The starting design was a 64-residue helical minibinder that lay with its first and third helices against YybR, a putative HTH-type transcriptional regulator from the PVC group.

Target sequence: MKPRRSVCPVACTLDILGDKWTLLVVRDMLLGNTMFKEFMASPEGIATNILSDRLQRLVECGIAERFTPEDSNGKDAYRLTPKGKDLRPVILAMLKWGEKHVEGSEARLKK

Starting binder sequence: SAEEYDRLERRFSDRTREMYAAGSSEAEIEAELRRIAAKYRDEFSDEELDEAVEFVAMMMKYHQ

In silico complex, binder last:
Amino acid sequence: MKPRRSVCPVACTLDILGDKWTLLVVRDMLLGNTMFKEFMASPEGIATNILSDRLQRLVECGIAERFTPEDSNGKDAYRLTPKGKDLRPVILAMLKWGEKHVEGSEARLKK
Amino acid sequence: SAEEYDRLERRFSDRTREMYAAGSSEAEIEAELRRIAAKYRDEFSDEELDEAVEFVAMMMKYHQ
Repeated sequence: MKPRRSVCPVACTLDILGDKWTLLVVRDMLLGNTMFKEFMASPEGIATNILSDRLQRLVECGIAERFTPEDSNGKDAYRLTPKGKDLRPVILAMLKWGEKHVEGSEARLKK
Repeated sequence: SAEEYDRLERRFSDRTREMYAAGSSEAEIEAELRRIAAKYRDEFSDEELDEAVEFVAMMMKYHQ
């Protein structure tokens, strides 16, 4: 049983997604990555044990699901459920806010 | 459908990854994604297609 500190939906969301890694894994799933090795290749450099834990939590919360692709040689892969795909506008909003307000973040370089 | 939209986004991401590996510019990538998107006008609204192209192009920029 997981105690709630608040009924606020933002606070409840942070109880699931409120660390440095979980939304980045979701970002990479939205970009079509499914395999553990693909998530490990992210530019932010997530550690193996952290990635394993975050994938398990995403599955337990119904945000992602495991499946076995035909050409995976039996390796597990992960994809977003419909619940998880609803995070797309959230992640896009974070990117847009970061581009505008966070020093050192970069949008596309324009010429 | 949501499943069809997911397949489209995978197609966009795969193509974008391919094009970055070949040294394509961001402008060339966006043009190619819009060219692909035009083939799906009967399945998705212009707004849905624009959103998919924008999402992939914006996110993949930082996924190099």

On binder helix 3, F55, M58 and M59 covered a hydrophobic patch formed by target L30, L31, I91, L92 and L95, with the binder's Y62 and H63 alongside. On helix 1, D6 and E9 formed salt bridges with target K85 and R88, respectively. All structures here were modeled, so every effect on binding is a prediction rather than a measurement.

## Variant 1: M59->Y and K61->V

Predicted affinity fell when M59->Y and K61->V were made in the starting design. M59 had sat amid the hydrophobic patch, whereas K61 only grazed target A107. A rigid, polar tyrosine may have fitted the methionine's site poorly, but the variant had no reliable pose and the substitutions were not separated.

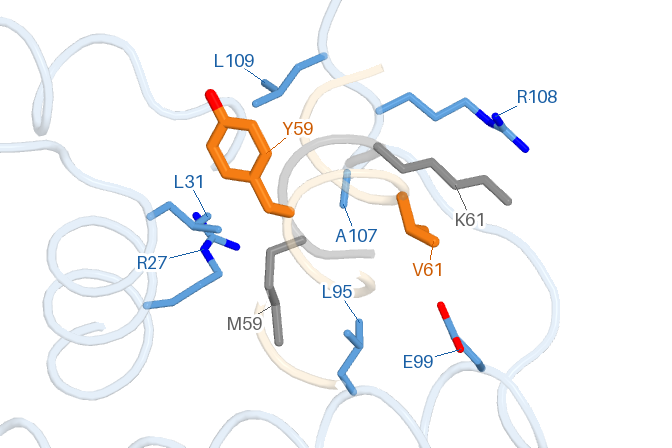
M59->Y and K61->V near target L31, L95, E99 and A107, with old side chains gray, new ones orange and target residues blue. These views use one predicted model apiece and draw its polar contacts as dashes; only those that persist from model to model count as bonds in the text.

## Variant 2: S13->F

S13->F was predicted to improve binding over the start. Serine's hydrogen bond to the backbone of target L31 gave way to phenylalanine packing against that leucine, and binder R17 took up a bond to the same backbone. Binder E54 gained packing while M59 and M60 lost some. Covering the leucine probably outweighed those losses, and this variant became the current lead.

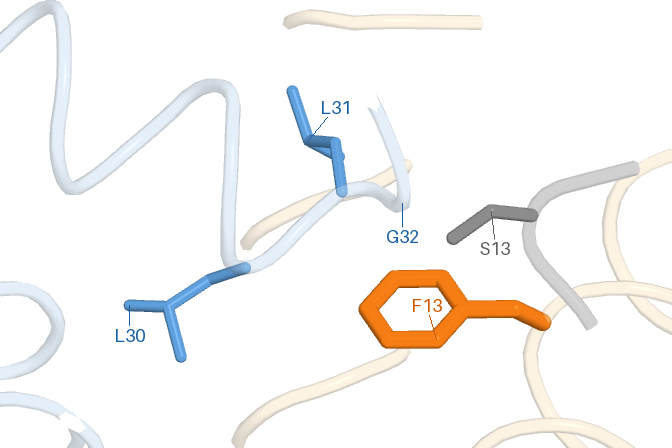
S13->F beside target L30, L31 and G32.

## Variant 3: E9->K and R17->F

With E9->K and R17->F, the design was predicted to bind far more weakly than the current lead. It could not be placed with confidence. Lysine presumably faced repulsion from target R88, the glutamate's former partner, and phenylalanine could not replace arginine's hydrogen bond to target L31.

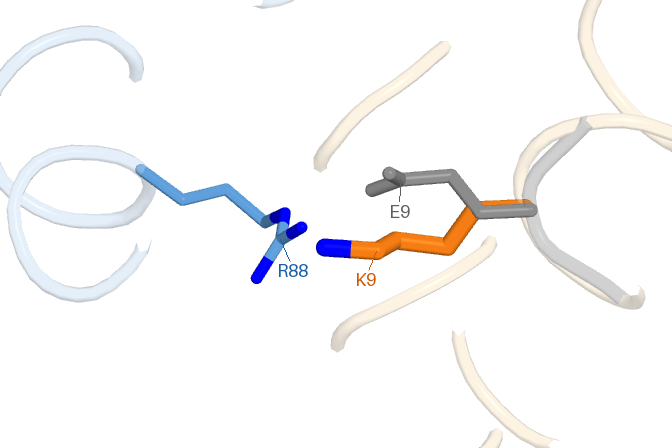
E9->K near target R88, with the variant laid onto the earlier design's pose.

## Variant 4: M59->W and Y62->D

The pair M59->W and Y62->D greatly underperformed in silico, and its pose was uncertain. Tryptophan may have crowded the target leucines around M59, while aspartate would bring a like charge toward target E99, with which Y62 had shared a hydrogen bond.

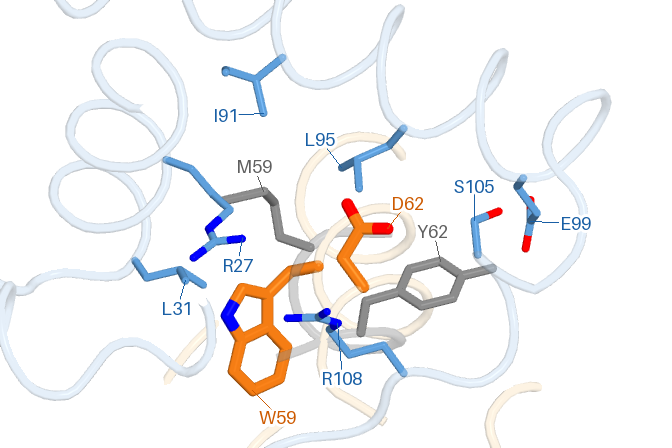
M59->W and Y62->D overlaid on the earlier pose, near target R27, L31, L95 and E99.

## Variant 5: E9->Y and E51->F

After E9->Y and E51->F, predicted affinity rose sharply. Y9 kept the packing against target R88 but gave up the salt bridge. E51 had made no steady contact, whereas F51 lay against target R88, P89 and L92, plausibly extending the hydrophobic interface. This comparison alone could not divide the credit, and both substitutions entered the current lead.

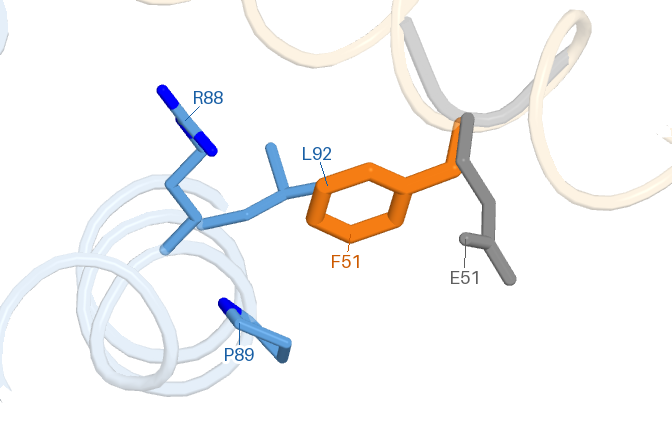
E51->F beside target R88, P89 and L92.

## Variant 6: F13->V

F13->V was predicted to impair binding severely. In the current lead, F13 only brushed target L30 and L31, and valine still brushed the latter. The smaller, branched side chain may have covered that surface less well, but the contacts did not explain so large a loss.

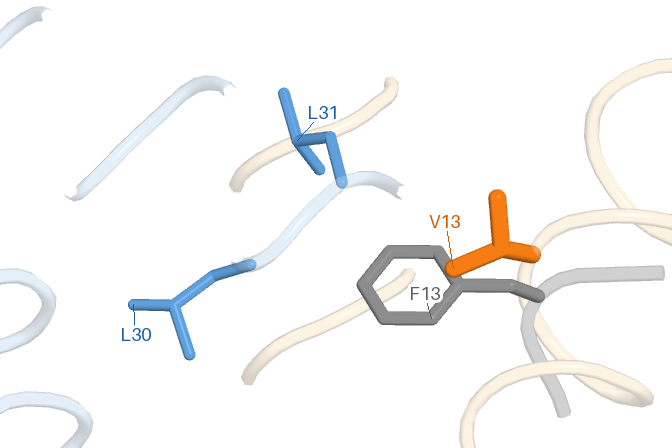
F13->V beside target L30 and L31.

## Variant 7: R17->I, K61->R and H63->Q

Combining R17->I, K61->R and H63->Q lowered predicted affinity steeply and left no dependable pose. Each original residue had made a polar contact: R17 with the backbone of target L31, K61 with target E99, and H63 with target R27. Isoleucine was chemically the least able to preserve its contact, although its effect was not isolated.

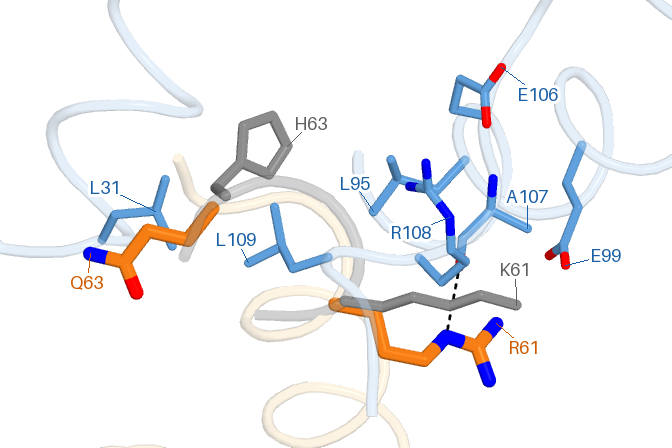
K61->R and H63->Q near target L31, L95, E99 and L109.

## Variant 8: F55->Y

The F55->Y variant was predicted to bind much more weakly. F55 had nestled against target L30, R88 and I91; tyrosine instead met target R88 and L92. The added hydroxyl was probably unwelcome in this nonpolar recess and displaced the ring.

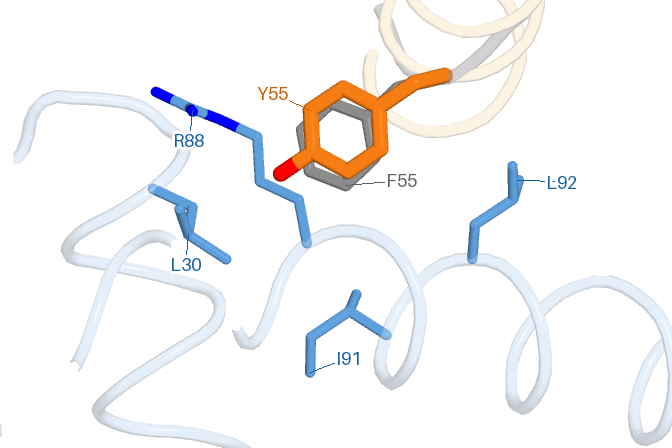
F55->Y among target L30, R88, I91 and L92.

## Variant 9: F51->Y and F55->Y

Together, F51->Y and F55->Y underperformed the current lead by a wide margin in silico. Both phenylalanines had rested on largely nonpolar surface, and the tyrosine version had no convincing pose. Since F55->Y was damaging alone, the result said little about position 51.

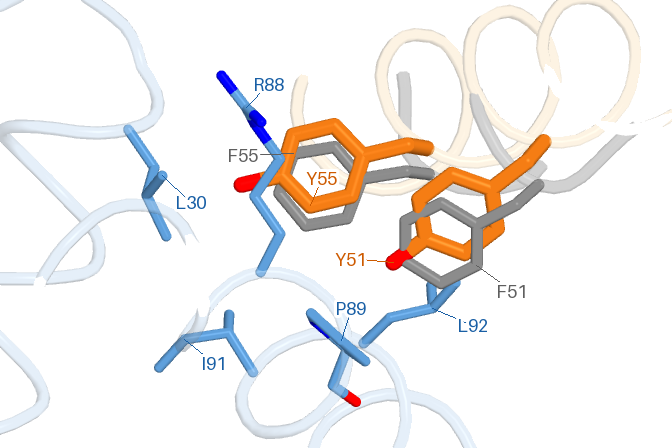
F51->Y and F55->Y near target L30, R88, P89, I91 and L92.

## Variant 10: Y9->E, Y20->R and A57->L

Y9->E, Y20->R and A57->L left predicted affinity essentially unchanged. E9 restored the salt bridge to target R88, R20 reached target L109, and position 57 still made no steady contact. Binder H63 lost its hold on target R27, perhaps offsetting the gains. The current lead was retained.

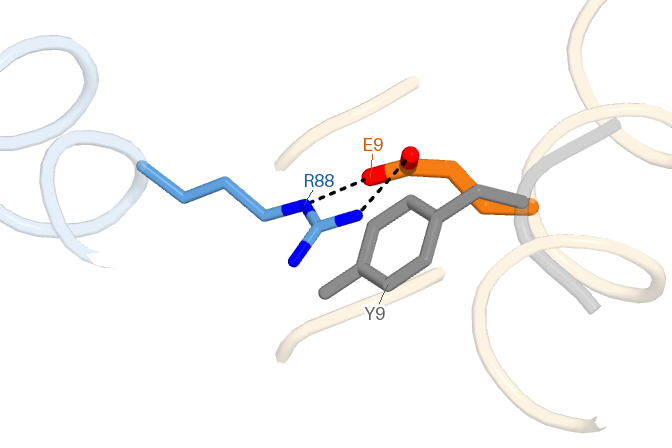
Y9->E beside target R88.

## Variant 11: R17->N, F55->K and M59->Q

The set R17->N, F55->K and M59->Q was predicted to impair binding greatly. No trustworthy pose emerged. Charged or polar groups likely made poor replacements for F55 and M59 against the hydrophobic patch, and asparagine may have been too short to reach the backbone of target L31.

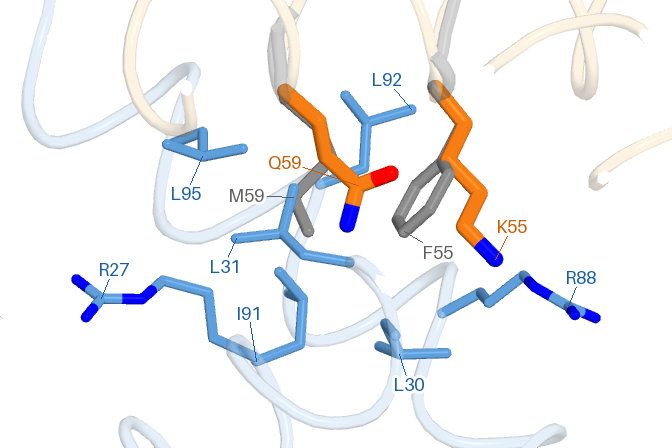
F55->K and M59->Q overlaid on the earlier pose, near target L30, L31, I91 and L95.

## Variant 12: Q64->N

With Q64->N, predicted affinity held about level. Either amide only skimmed target K111, suggesting that the binder's last side chain contributed little. The substitution was not kept.

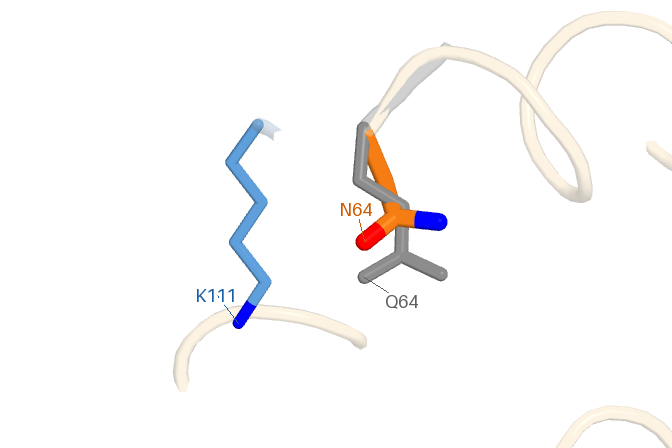
Q64->N near target K111.

## Variant 13: E54->I and M59->F

E54->I and M59->F brought a large fall in predicted affinity, with the pose unresolved. Isoleucine could not keep the salt bridge from binder E54 to target K96. Phenylalanine may also have lacked the flexibility that let methionine fit among target R27, L31 and L95.

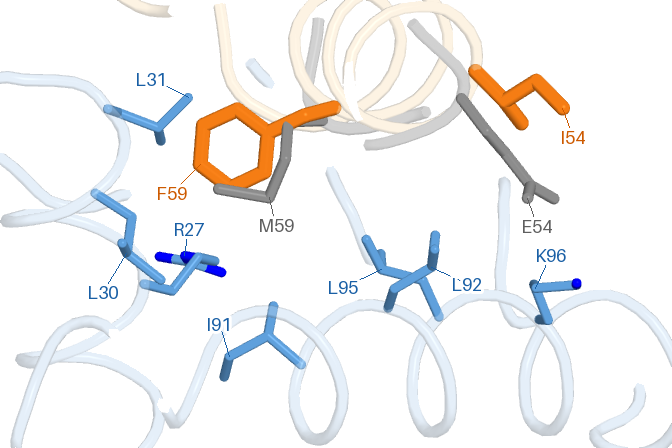
E54->I and M59->F overlaid on the earlier pose, near target L31, L92, L95 and K96.

## Variant 14: R17->L and H63->D

A design carrying R17->L and H63->D was predicted to bind far more weakly. L17 lost the hydrogen bond to the backbone of target L31, while D63 still touched that leucine but no longer engaged target R27. Evidently an opposite charge did not guarantee pairing with the arginine, perhaps because aspartate was too short.

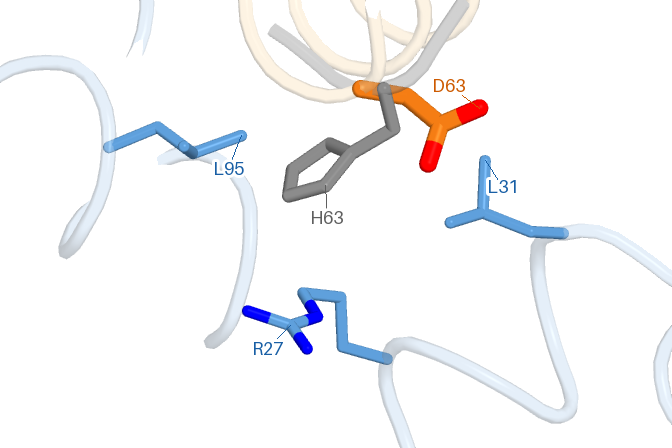
H63->D near target R27, L31 and L95.

## Variant 15: D6->E, F55->N and Q64->V

On introducing D6->E, F55->N and Q64->V, predicted affinity dropped heavily, and the binder's placement became uncertain. Glutamate preserved the charge that had paired with target K85, and binder position 64 was peripheral. Loss of the F55 ring was therefore the likeliest cause, though unproven.

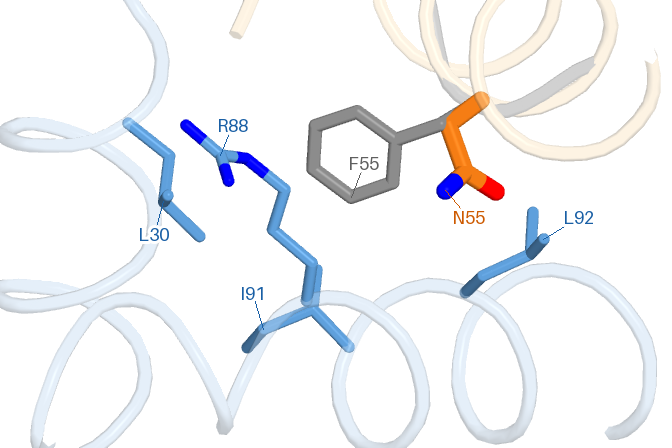
F55->N overlaid on the earlier pose, near target L30, R88, I91 and L92.

## Variant 16: F51->D

F51->D alone strongly underperformed in silico. The packing against target R88, P89 and L92 vanished, and aspartate found no steady partner. A new salt bridge between binder E26 and target R108 did not compensate, supporting the inference that the ring mattered in variant 5.

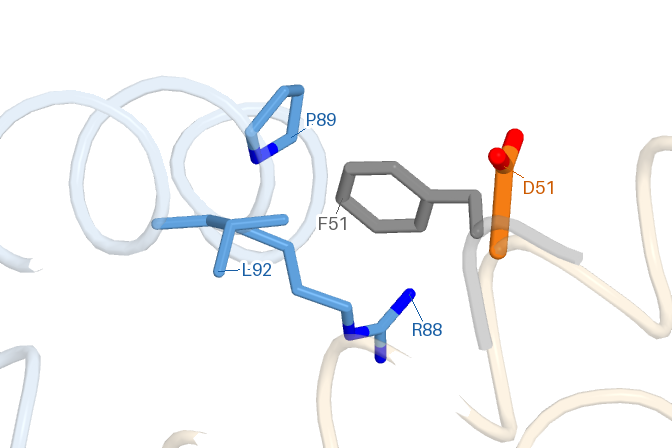
F51->D near target R88, P89 and L92.

## Variant 17: Y9->M, F51->L and F55->L

Y9->M, F51->L and F55->L were jointly predicted to weaken binding greatly. The replaced rings had all leaned on target R88, and without them no credible pose was found. Hydrophobicity alone seemed insufficient, possibly because flat rings better matched the arginine and its surroundings.

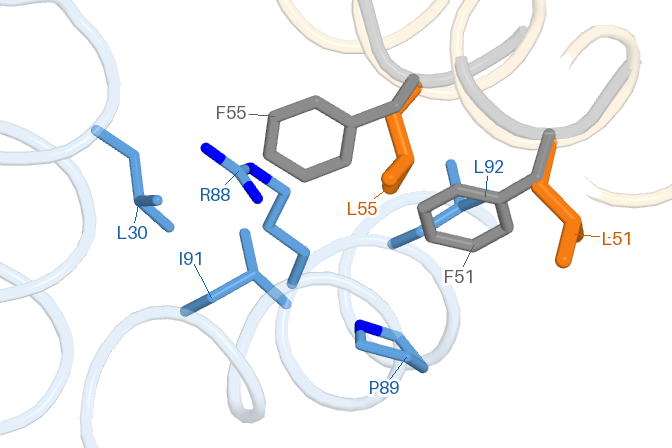
F51->L and F55->L overlaid on the earlier pose, near target L30, R88, P89, I91 and L92.

## Variant 18: Y9->E, R11->Y and K39->Q

With Y9->E, R11->Y and K39->Q, the design was predicted to bind more tightly than the current lead. E9 regained its salt bridge to target R88, and binder Y5 settled against the same arginine. Positions 11 and 39 had no steady target contact before or after. Because variant 10 gained the same arginine contacts without net benefit, these did not fully explain the result. All three substitutions were kept.

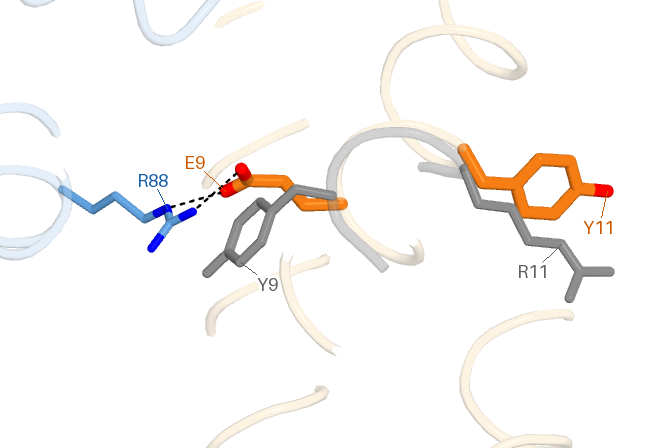
Y9->E and R11->Y with target R88.

## What the target wants

Variant 18 was the best design overall and far outperformed the start in silico, with a confidently modeled interface. Its net substitutions were R11->Y, S13->F, K39->Q and E51->F.

Final binder sequence: SAEEYDRLERYFFDRTREMYAAGSSEAEIEAELRRIAAQYRDEFSDEELDFAVEFVAMMMKYHQ

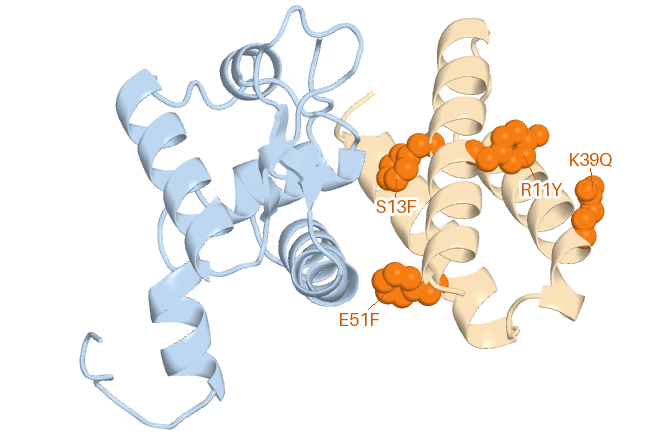
The final complex, with the target pale blue, the binder pale orange and side chains that differ from the start as orange spheres.

The predictions favored a hydrophobic face on binder helix 3: phenylalanines at 51 and 55 against target R88 and its nonpolar neighbors, and methionine at 59, beside M58, over the leucine patch. On helix 1 they favored phenylalanine at 13 against target L31 and arginine at 17 to reach that residue's backbone.

Around this core, the preferred model paired binder D6, E9 and E54 with the basic target residues K85, R88 and K96. Binder K61 and Y62 engaged target E99, and binder H63 engaged target R27, although none of these polar positions was tested alone.

The predictions argued most directly against valine at binder position 13, aspartate at 51 and even an added hydroxyl at 55. Combined substitutions also cautioned against aromatic or polar residues at 59, replacing R17, and placing like charges opposite target R88 or E99.